Shaping a helical minibinder to a Desulfuromonadia zinc ribbon protein

The surface this binder covers, on a zinc ribbon domain-containing protein from Desulfuromonadia, is made mostly of loops, with short pieces of helix and strand. It includes cysteine-bearing turns, leucines and prolines, and several charged side chains. The binder is a helical chain of 74 residues. Every structure and outcome here comes from a computer model, and none has been tested at the bench.

Target: MDKEEAKQLFRRFRTNRSGVRKNPALASLCLICGSTDVVPLAGHEPPTMHCRSCGFNFVRYACWKCGETIDGRDPLNPPCGECGWRTCVCTACQPEGCGEQAGHAKAATEP

Starting binder: QSLPEEVERRFRALEESEKSFAEVYMAAEIIAAEALARVPSDRKRAVPVRRRLKRLYDSLLRRYNRLLKRRASQ

In silico complex, binder last:
């Protein structure tokens, strides 16, 4: 996956982030030090947050399949062993083909 | 008690523990990782449990961060 494909996928995920906006405390929370001095980093793919208090960066976005929050520091969103994408609680990872049952069983492309 | 109820009790104990946010986060991470390892391997049964665990985890961190934020602004 090249940079432009990654940008497009993360833009798609960002347009589905209404749930993240409804939880502003999560959007502004550093998961390491608890600071609310958290800002988005420009030019980063996937969308990356930066904590000005401790300097830590972390990924946060909405799952393409079910809209649940995926957080790069959350142990409940582990990386997928096959594709390296973060795994949602619904078991989805990369959009079109990794999760053999979630992706292929849902080949009908239903939401 | 179910796995999500066990995790909820352990998270509640963390809220009462006067730990720093980083200490709560690290303890919650360990509890969540242990719980994830105990989730059924069947995906249909696993998804509801993983969703409840995720919501408990996020809720704990959000509530604890709000508490710390109020203390800092007093």
């Amino acid at each position: 996956m090249d940079k432009e494909e990654a940008k497009q996928l993360f833009r798609r995920f960002r347009t589905n982030r209404s749930g993240v906006r409804k939880n502003p405390a999560l959007a502004s929370l550093c998961l390491i030090c608890g600071s609310t001095d958290v800002v988005p980093l420009a030019g980063h793919e996937p969308p990356t947050m930066h904590c000005r208090s401790c300097g830590f960066n972390f990924v946060r976005y909405a799952c393409w399949k079910c809209g649940e929050t995926i957080d790069g520091r959350d142990p409940l969103n582990p990386p997928c062993g096959e594709c390296g994408w973060r795994t949602c609680v619904c078991t989805a990872c990369q959009p079109e083909g990794c999760g053999e049952q979630a992706g292929h069983a849902k080949a009908a492309t239903e939401p | 008690q179910s796995l999500p109820e066990e995790v909820e009790r352990r998270f509640r104990a963390l809220e009462e523990s006067e730990k720093s946010f980083a200490e709560v986060y690290m303890a919650a991470e360990i509890i969540a990782a242990e719980a994830l390892a105990r989730v059924p391997s069947d995906r249909k049964r696993a998804v509801p449990v993983r969703r409840r665990l995720k919501r408990l985890y996020d809720s704990l961190l959000r509530r604890y961060n709000r508490l710390l934020k109020r203390r800092a602004s007093q």

Each candidate is made from the best design so far, the incumbent, and compared with it. The first incumbent is the starting binder, which the model cannot place on the target with confidence.

The first candidate carries Asp58→Gln, in the binder's third helix, and predicted affinity is far higher. A credible complex now appears, with Gln58 just grazing the target's Asp74. So light a contact hardly explains the gain. More likely, the old aspartate put a negative charge next to another one, and the neutral amide relieves the repulsion. This becomes the incumbent.

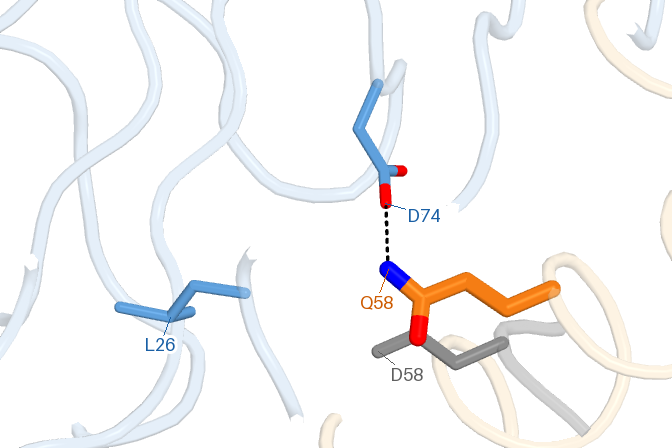
Asp58→Gln with the target's Leu26 and Asp74; in the close-ups the old side chain is gray, the new one orange and target residues blue. The close-ups each come from a single predicted structure, whose polar contacts are dashed; the discussion ignores those that don't recur across predictions.

With Asn65→His, further along that helix, computed binding is essentially unchanged. Both side chains rest against the target's Gly34 and hydrogen bond to its backbone. The ring seems to do the same job as the amide, and Asn65 stays.

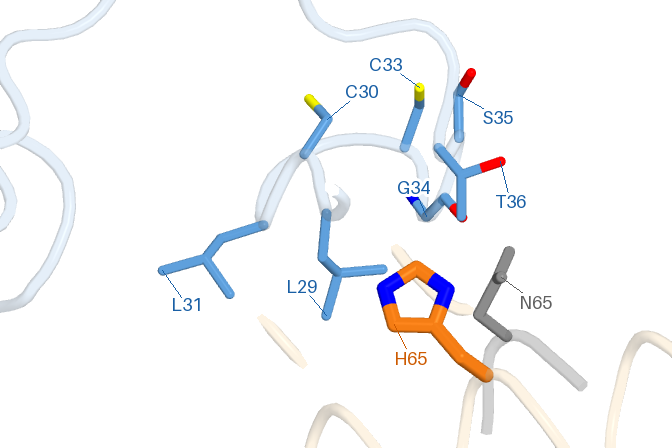
Asn65→His beside the target's Cys33, Gly34 and Ser35.

Val47→Phe, near the start of the third helix, scores about level with the incumbent. Valine touches only the target's Cys90, while phenylalanine also reaches Cys66, Glu68 and Val89. Elsewhere, the binder's Arg43 gains a salt bridge to target Glu100. These extra contacts bring no predicted benefit, so the swap is dropped.

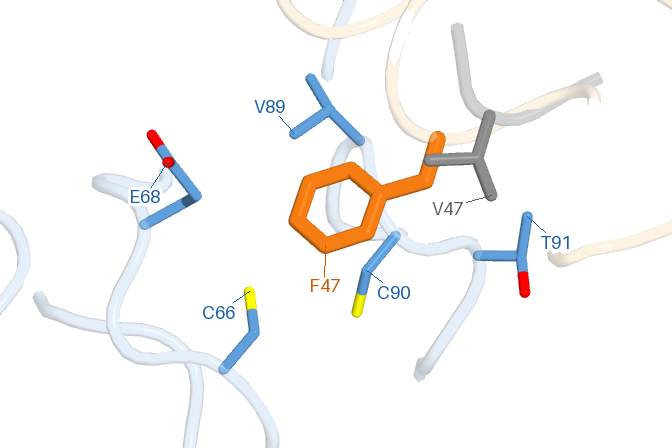
Val47→Phe with the target's Cys66, Glu68, Val89 and Cys90.

Next comes Leu60→Phe, also in the third helix, and the candidate is more likely to bind, by the model. Neither residue makes lasting contact with the target, so the effect is probably indirect, perhaps through how the binder's helices sit together. The binder's Tyr25 moves from target Leu31 and Arg73 to Cys33, its Arg51 settles against Glu68, and its Glu29 leaves Pro75. Phe60 joins Gln58 in the incumbent.

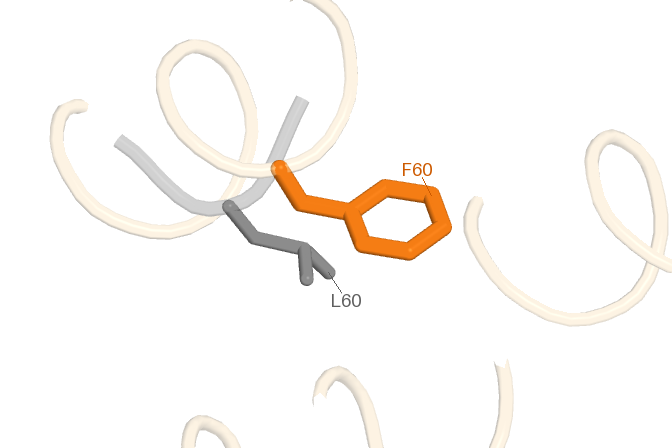
Leu60→Phe, with no target residue close enough to be drawn.

Leu53→Val sends computed binding sharply down. In the incumbent, Leu53 lies against the target's Leu76; with valine, the model finds no convincing placement. Valine is shorter and less comfortable in a helix, and either property could undermine this hydrophobic contact.

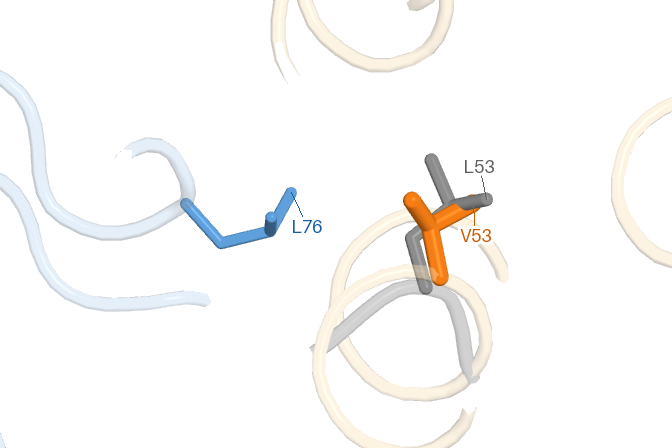
Leu53→Val next to the target's Leu76.

One helical turn on, Tyr57→Leu scores far below the incumbent. The tyrosine spreads across the target's Asp74, Pro75 and Leu76, and the leucine version has no reliable docking. Hydrophobicity alone appears insufficient here, as a broad, flat ring can cover more of this loop.

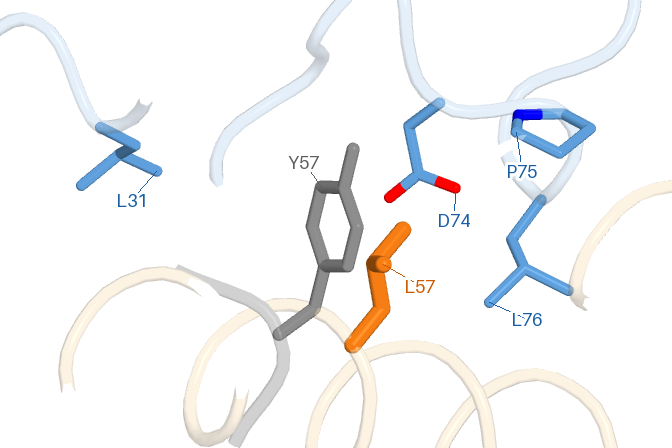
Tyr57→Leu with the target's Asp74, Pro75 and Leu76.

For Gln58→Phe + Lys69→Arg, predicted affinity is much lower. In the present incumbent, Gln58 hydrogen bonds to the target's Asp71 and Asp74 and leans on Leu29 and Leu31, whereas Lys69 only skims Ser35. After the swaps, the model cannot settle on a complex. Phenylalanine cannot supply those hydrogen bonds, which makes it the likelier cause, but the two swaps are not tested apart.

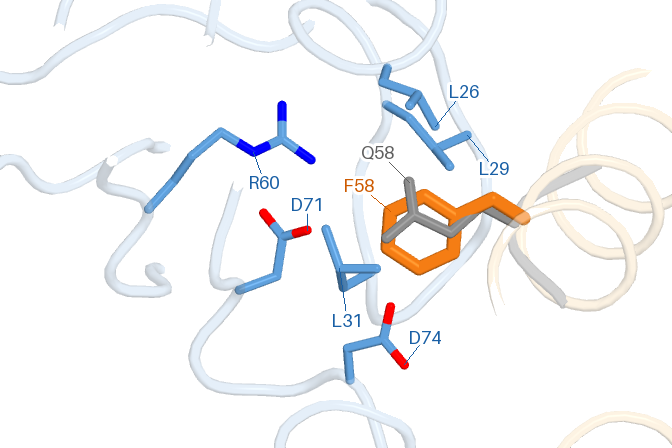
Gln58→Phe among the target's Leu29, Leu31, Asp71 and Asp74.

Another pair, Leu61→Ala + Arg62→Asp, makes the binder far less likely to bind, by the model. Leu61 had covered the target's Leu31, and Arg62 had lain along Leu29 and Thr36; now no dependable arrangement emerges. Both swaps shorten side chains over a largely hydrophobic patch, and one also reverses a charge. Either or both could be responsible.

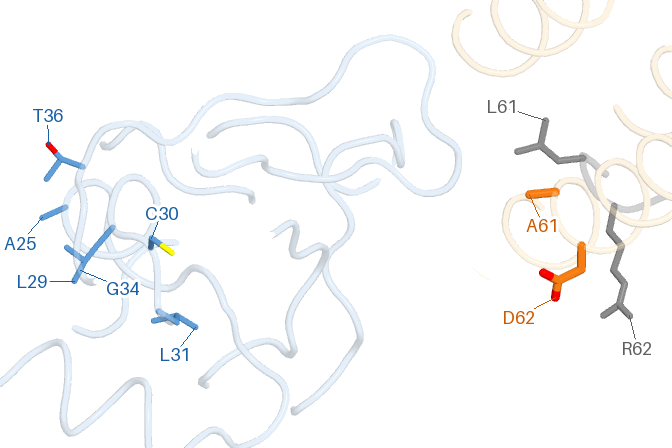
Leu61→Ala + Arg62→Asp near the target's Leu29, Leu31 and Thr36.

Computed binding goes a long way down with Arg51→Glu. The arginine forms a salt bridge with the target's Glu68 and also touches Val89. Glutamate would turn that attraction into repulsion, a plausible reason why the model no longer docks the binder with any certainty.

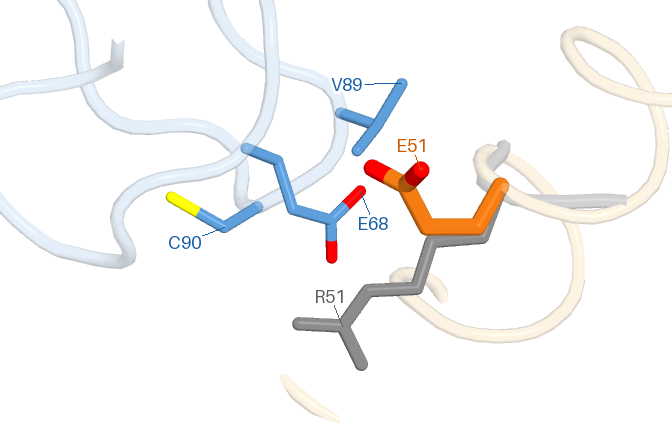
Arg51→Glu with the target's Glu68, Val89 and Cys90.

Arg43→Asp, early in the third helix, scores well below the incumbent. Arg43 sits near the target's Lys65, a like charge, so an acid might seem a natural fit. But the arginine also hydrogen bonds to Thr91, and the aspartate holds on to nothing. The binder shifts, its Arg50 losing a hydrogen bond to the backbone of target Cys88 and its Gln58 losing Leu31 and Asp71. Arginine's reach seems to be worth more than the repulsion costs.

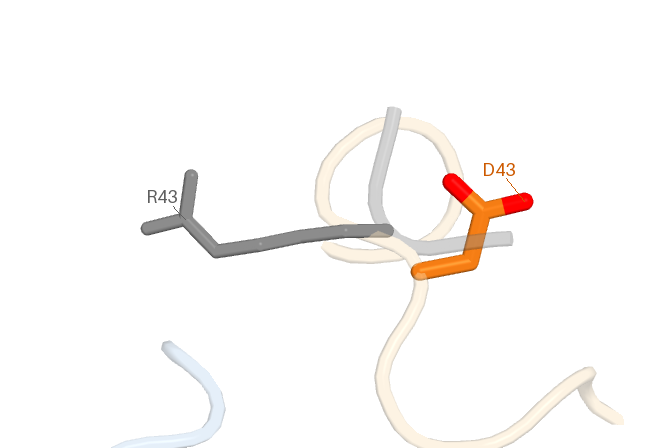
Arg43→Asp, with no target residue near enough to appear.

With Lys54→Asn, predicted affinity is far lower. Lys54 makes salt bridges to the target's Asp71 and Asp74, hydrogen bonds to Asn77, and lays its carbon chain against Leu76 and Val89. Asparagine has neither the charge nor the length, which probably explains why no trustworthy complex forms.

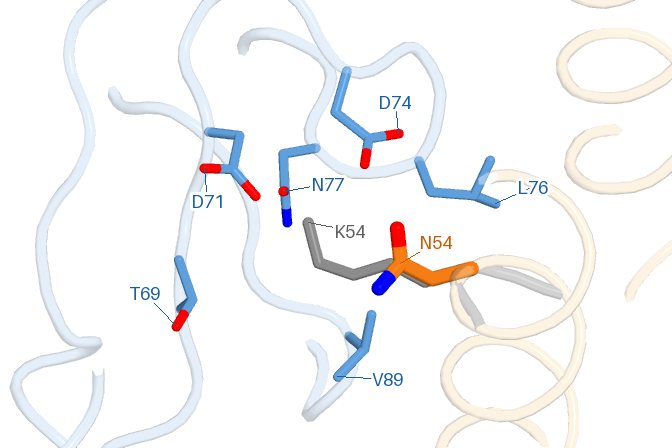
Lys54→Asn among the target's Asp71, Asp74, Leu76, Asn77 and Val89.

The single swap Leu61→Val leaves the candidate less likely to bind, by the model. Valine keeps the contact with target Leu31 and adds Leu29, but its neighbors rearrange. The binder's Gln58 leaves Leu31 as Tyr57 arrives, Asn65 trades the backbone of target Cys33 for that of Gly34, and Lys54 gains a hydrogen bond to the backbone of Thr69. These exchanges do not clearly explain the loss, though a preference for leucine's length would also fit the earlier pair containing alanine.

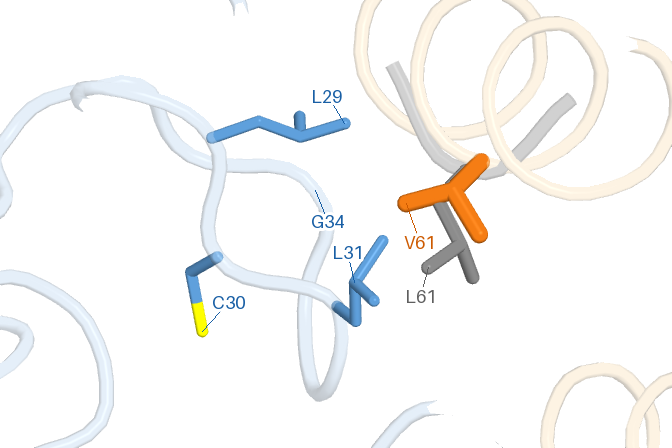
Leu61→Val beside the target's Leu29 and Leu31.

In the binder's second helix, Leu36→Val takes computed binding steeply down. Leucine spans the target's Leu76 and Pro78, while valine reaches only Leu76. The binder's Tyr57 also loses Leu76, and its Asn65 loses Ser35. Shortening one side chain appears to loosen the whole cluster around target Leu76.

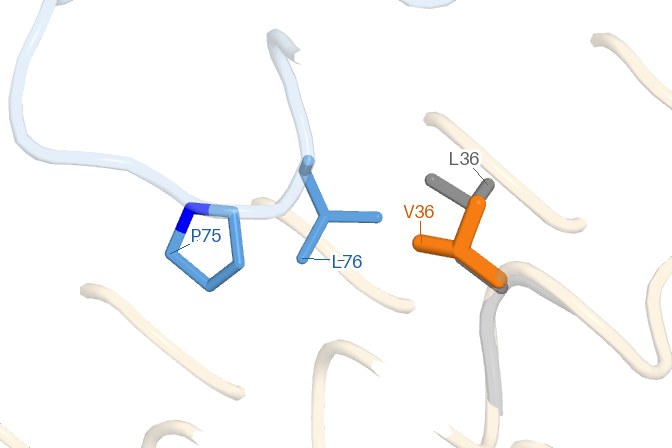
Leu36→Val with the target's Pro75 and Leu76.

Ala33→Thr, in the same helix, scores far below the incumbent. Both residues only brush the target's Pro75, yet the binder changes position: its Tyr25 loses the hydrogen bond to target Cys33, Arg51 loses its packing against Glu68, and Gln58 leaves Leu29. Threonine's branched side chain may be too bulky here, or may disturb the helix.

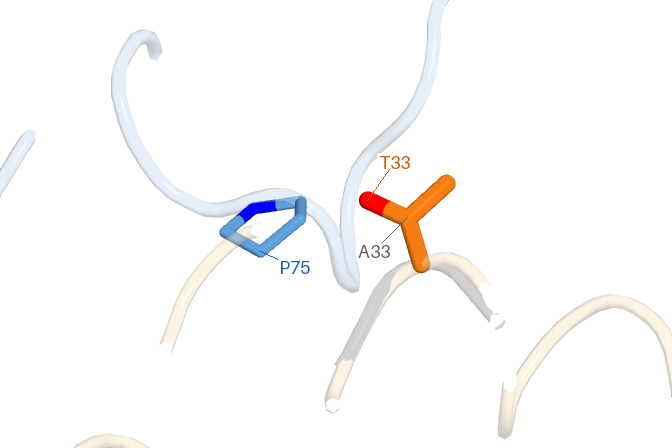
Ala33→Thr next to the target's Pro75.

Lys54→Glu gives much lower predicted affinity. The lysine's salt bridges to target Asp71 and Asp74 are no longer possible, and the model fails to place the binder convincingly. Since neutral asparagine also fares badly, losing what lysine provides seems enough to do the damage, even without a third acid beside those two.

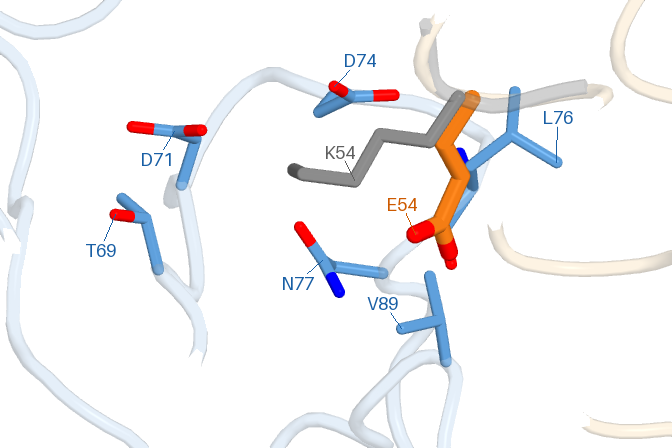
Lys54→Glu with the target's Asp71, Asp74, Leu76 and Asn77.

With Tyr25→Lys + Ser59→Glu, in the second and third helices, computed binding goes up. Tyr25 had rested on the target's Cys33 and hydrogen bonded to its backbone. Lys25 instead bonds to the backbone of Leu31 and lies against Ile32, while the binder's Phe21 takes over the contact with Cys33. Ser59 had no regular partner, and Glu59 lightly touches target Asn23 and Leu26. The binder's Asn65 loses Ser35. The gain cannot be assigned to either swap alone, and both are kept.

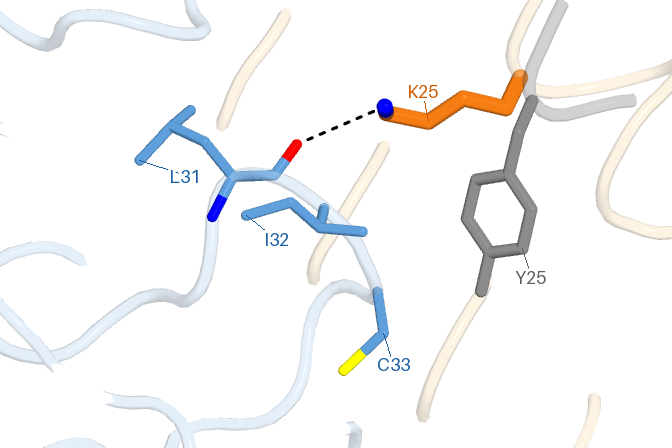
Tyr25→Lys with the target's Leu31, Ile32 and Cys33.

That candidate is the best overall. It carries Tyr25→Lys + Asp58→Gln + Ser59→Glu + Leu60→Phe, has a confidently modelled interface, and its predicted affinity is far higher than the starting binder's.

Final binder: QSLPEEVERRFRALEESEKSFAEVKMAAEIIAAEALARVPSDRKRAVPVRRRLKRLYQEFLRRYNRLLKRRASQ

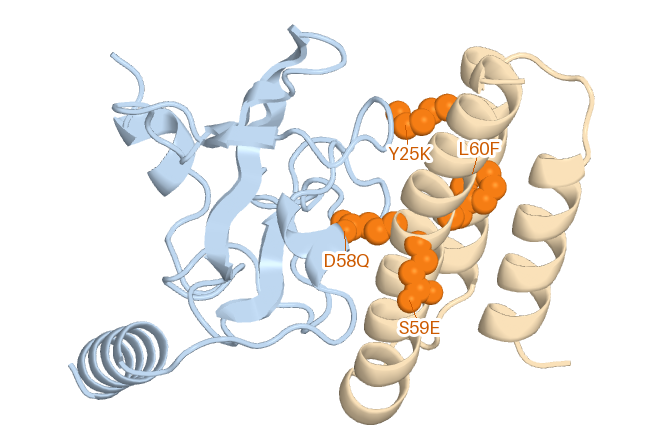
The final complex, target in pale blue and binder in pale orange, with side chains that differ from the start as orange spheres.

Against this target, the predictions favor a binder whose third helix carries most of the interface and meets the acidic residues with positive or neutral polar side chains. That means Lys54 at target Asp71 and Asp74, Gln58 hydrogen bonding to the same pair, and Arg51 at Glu68. Arg43 and Arg50 reach the target's backbone at Cys90 and Cys88. Acids at binder positions 43, 51, 54 and 58 are best avoided.

The predictions also favor full-length hydrophobic side chains: Leu36, Leu53 and aromatic Tyr57 around the target's Pro75, Leu76 and Pro78, and Leu61 over its Leu29 and Leu31. Valine is a poor substitute for any of these three leucines, as is threonine for the binder's small Ala33. Phe60 appears to help from outside the interface, and Lys25 and Glu59 are supported as a pair. Binder positions 47 and 65 accept the rings tried there, with no predicted gain.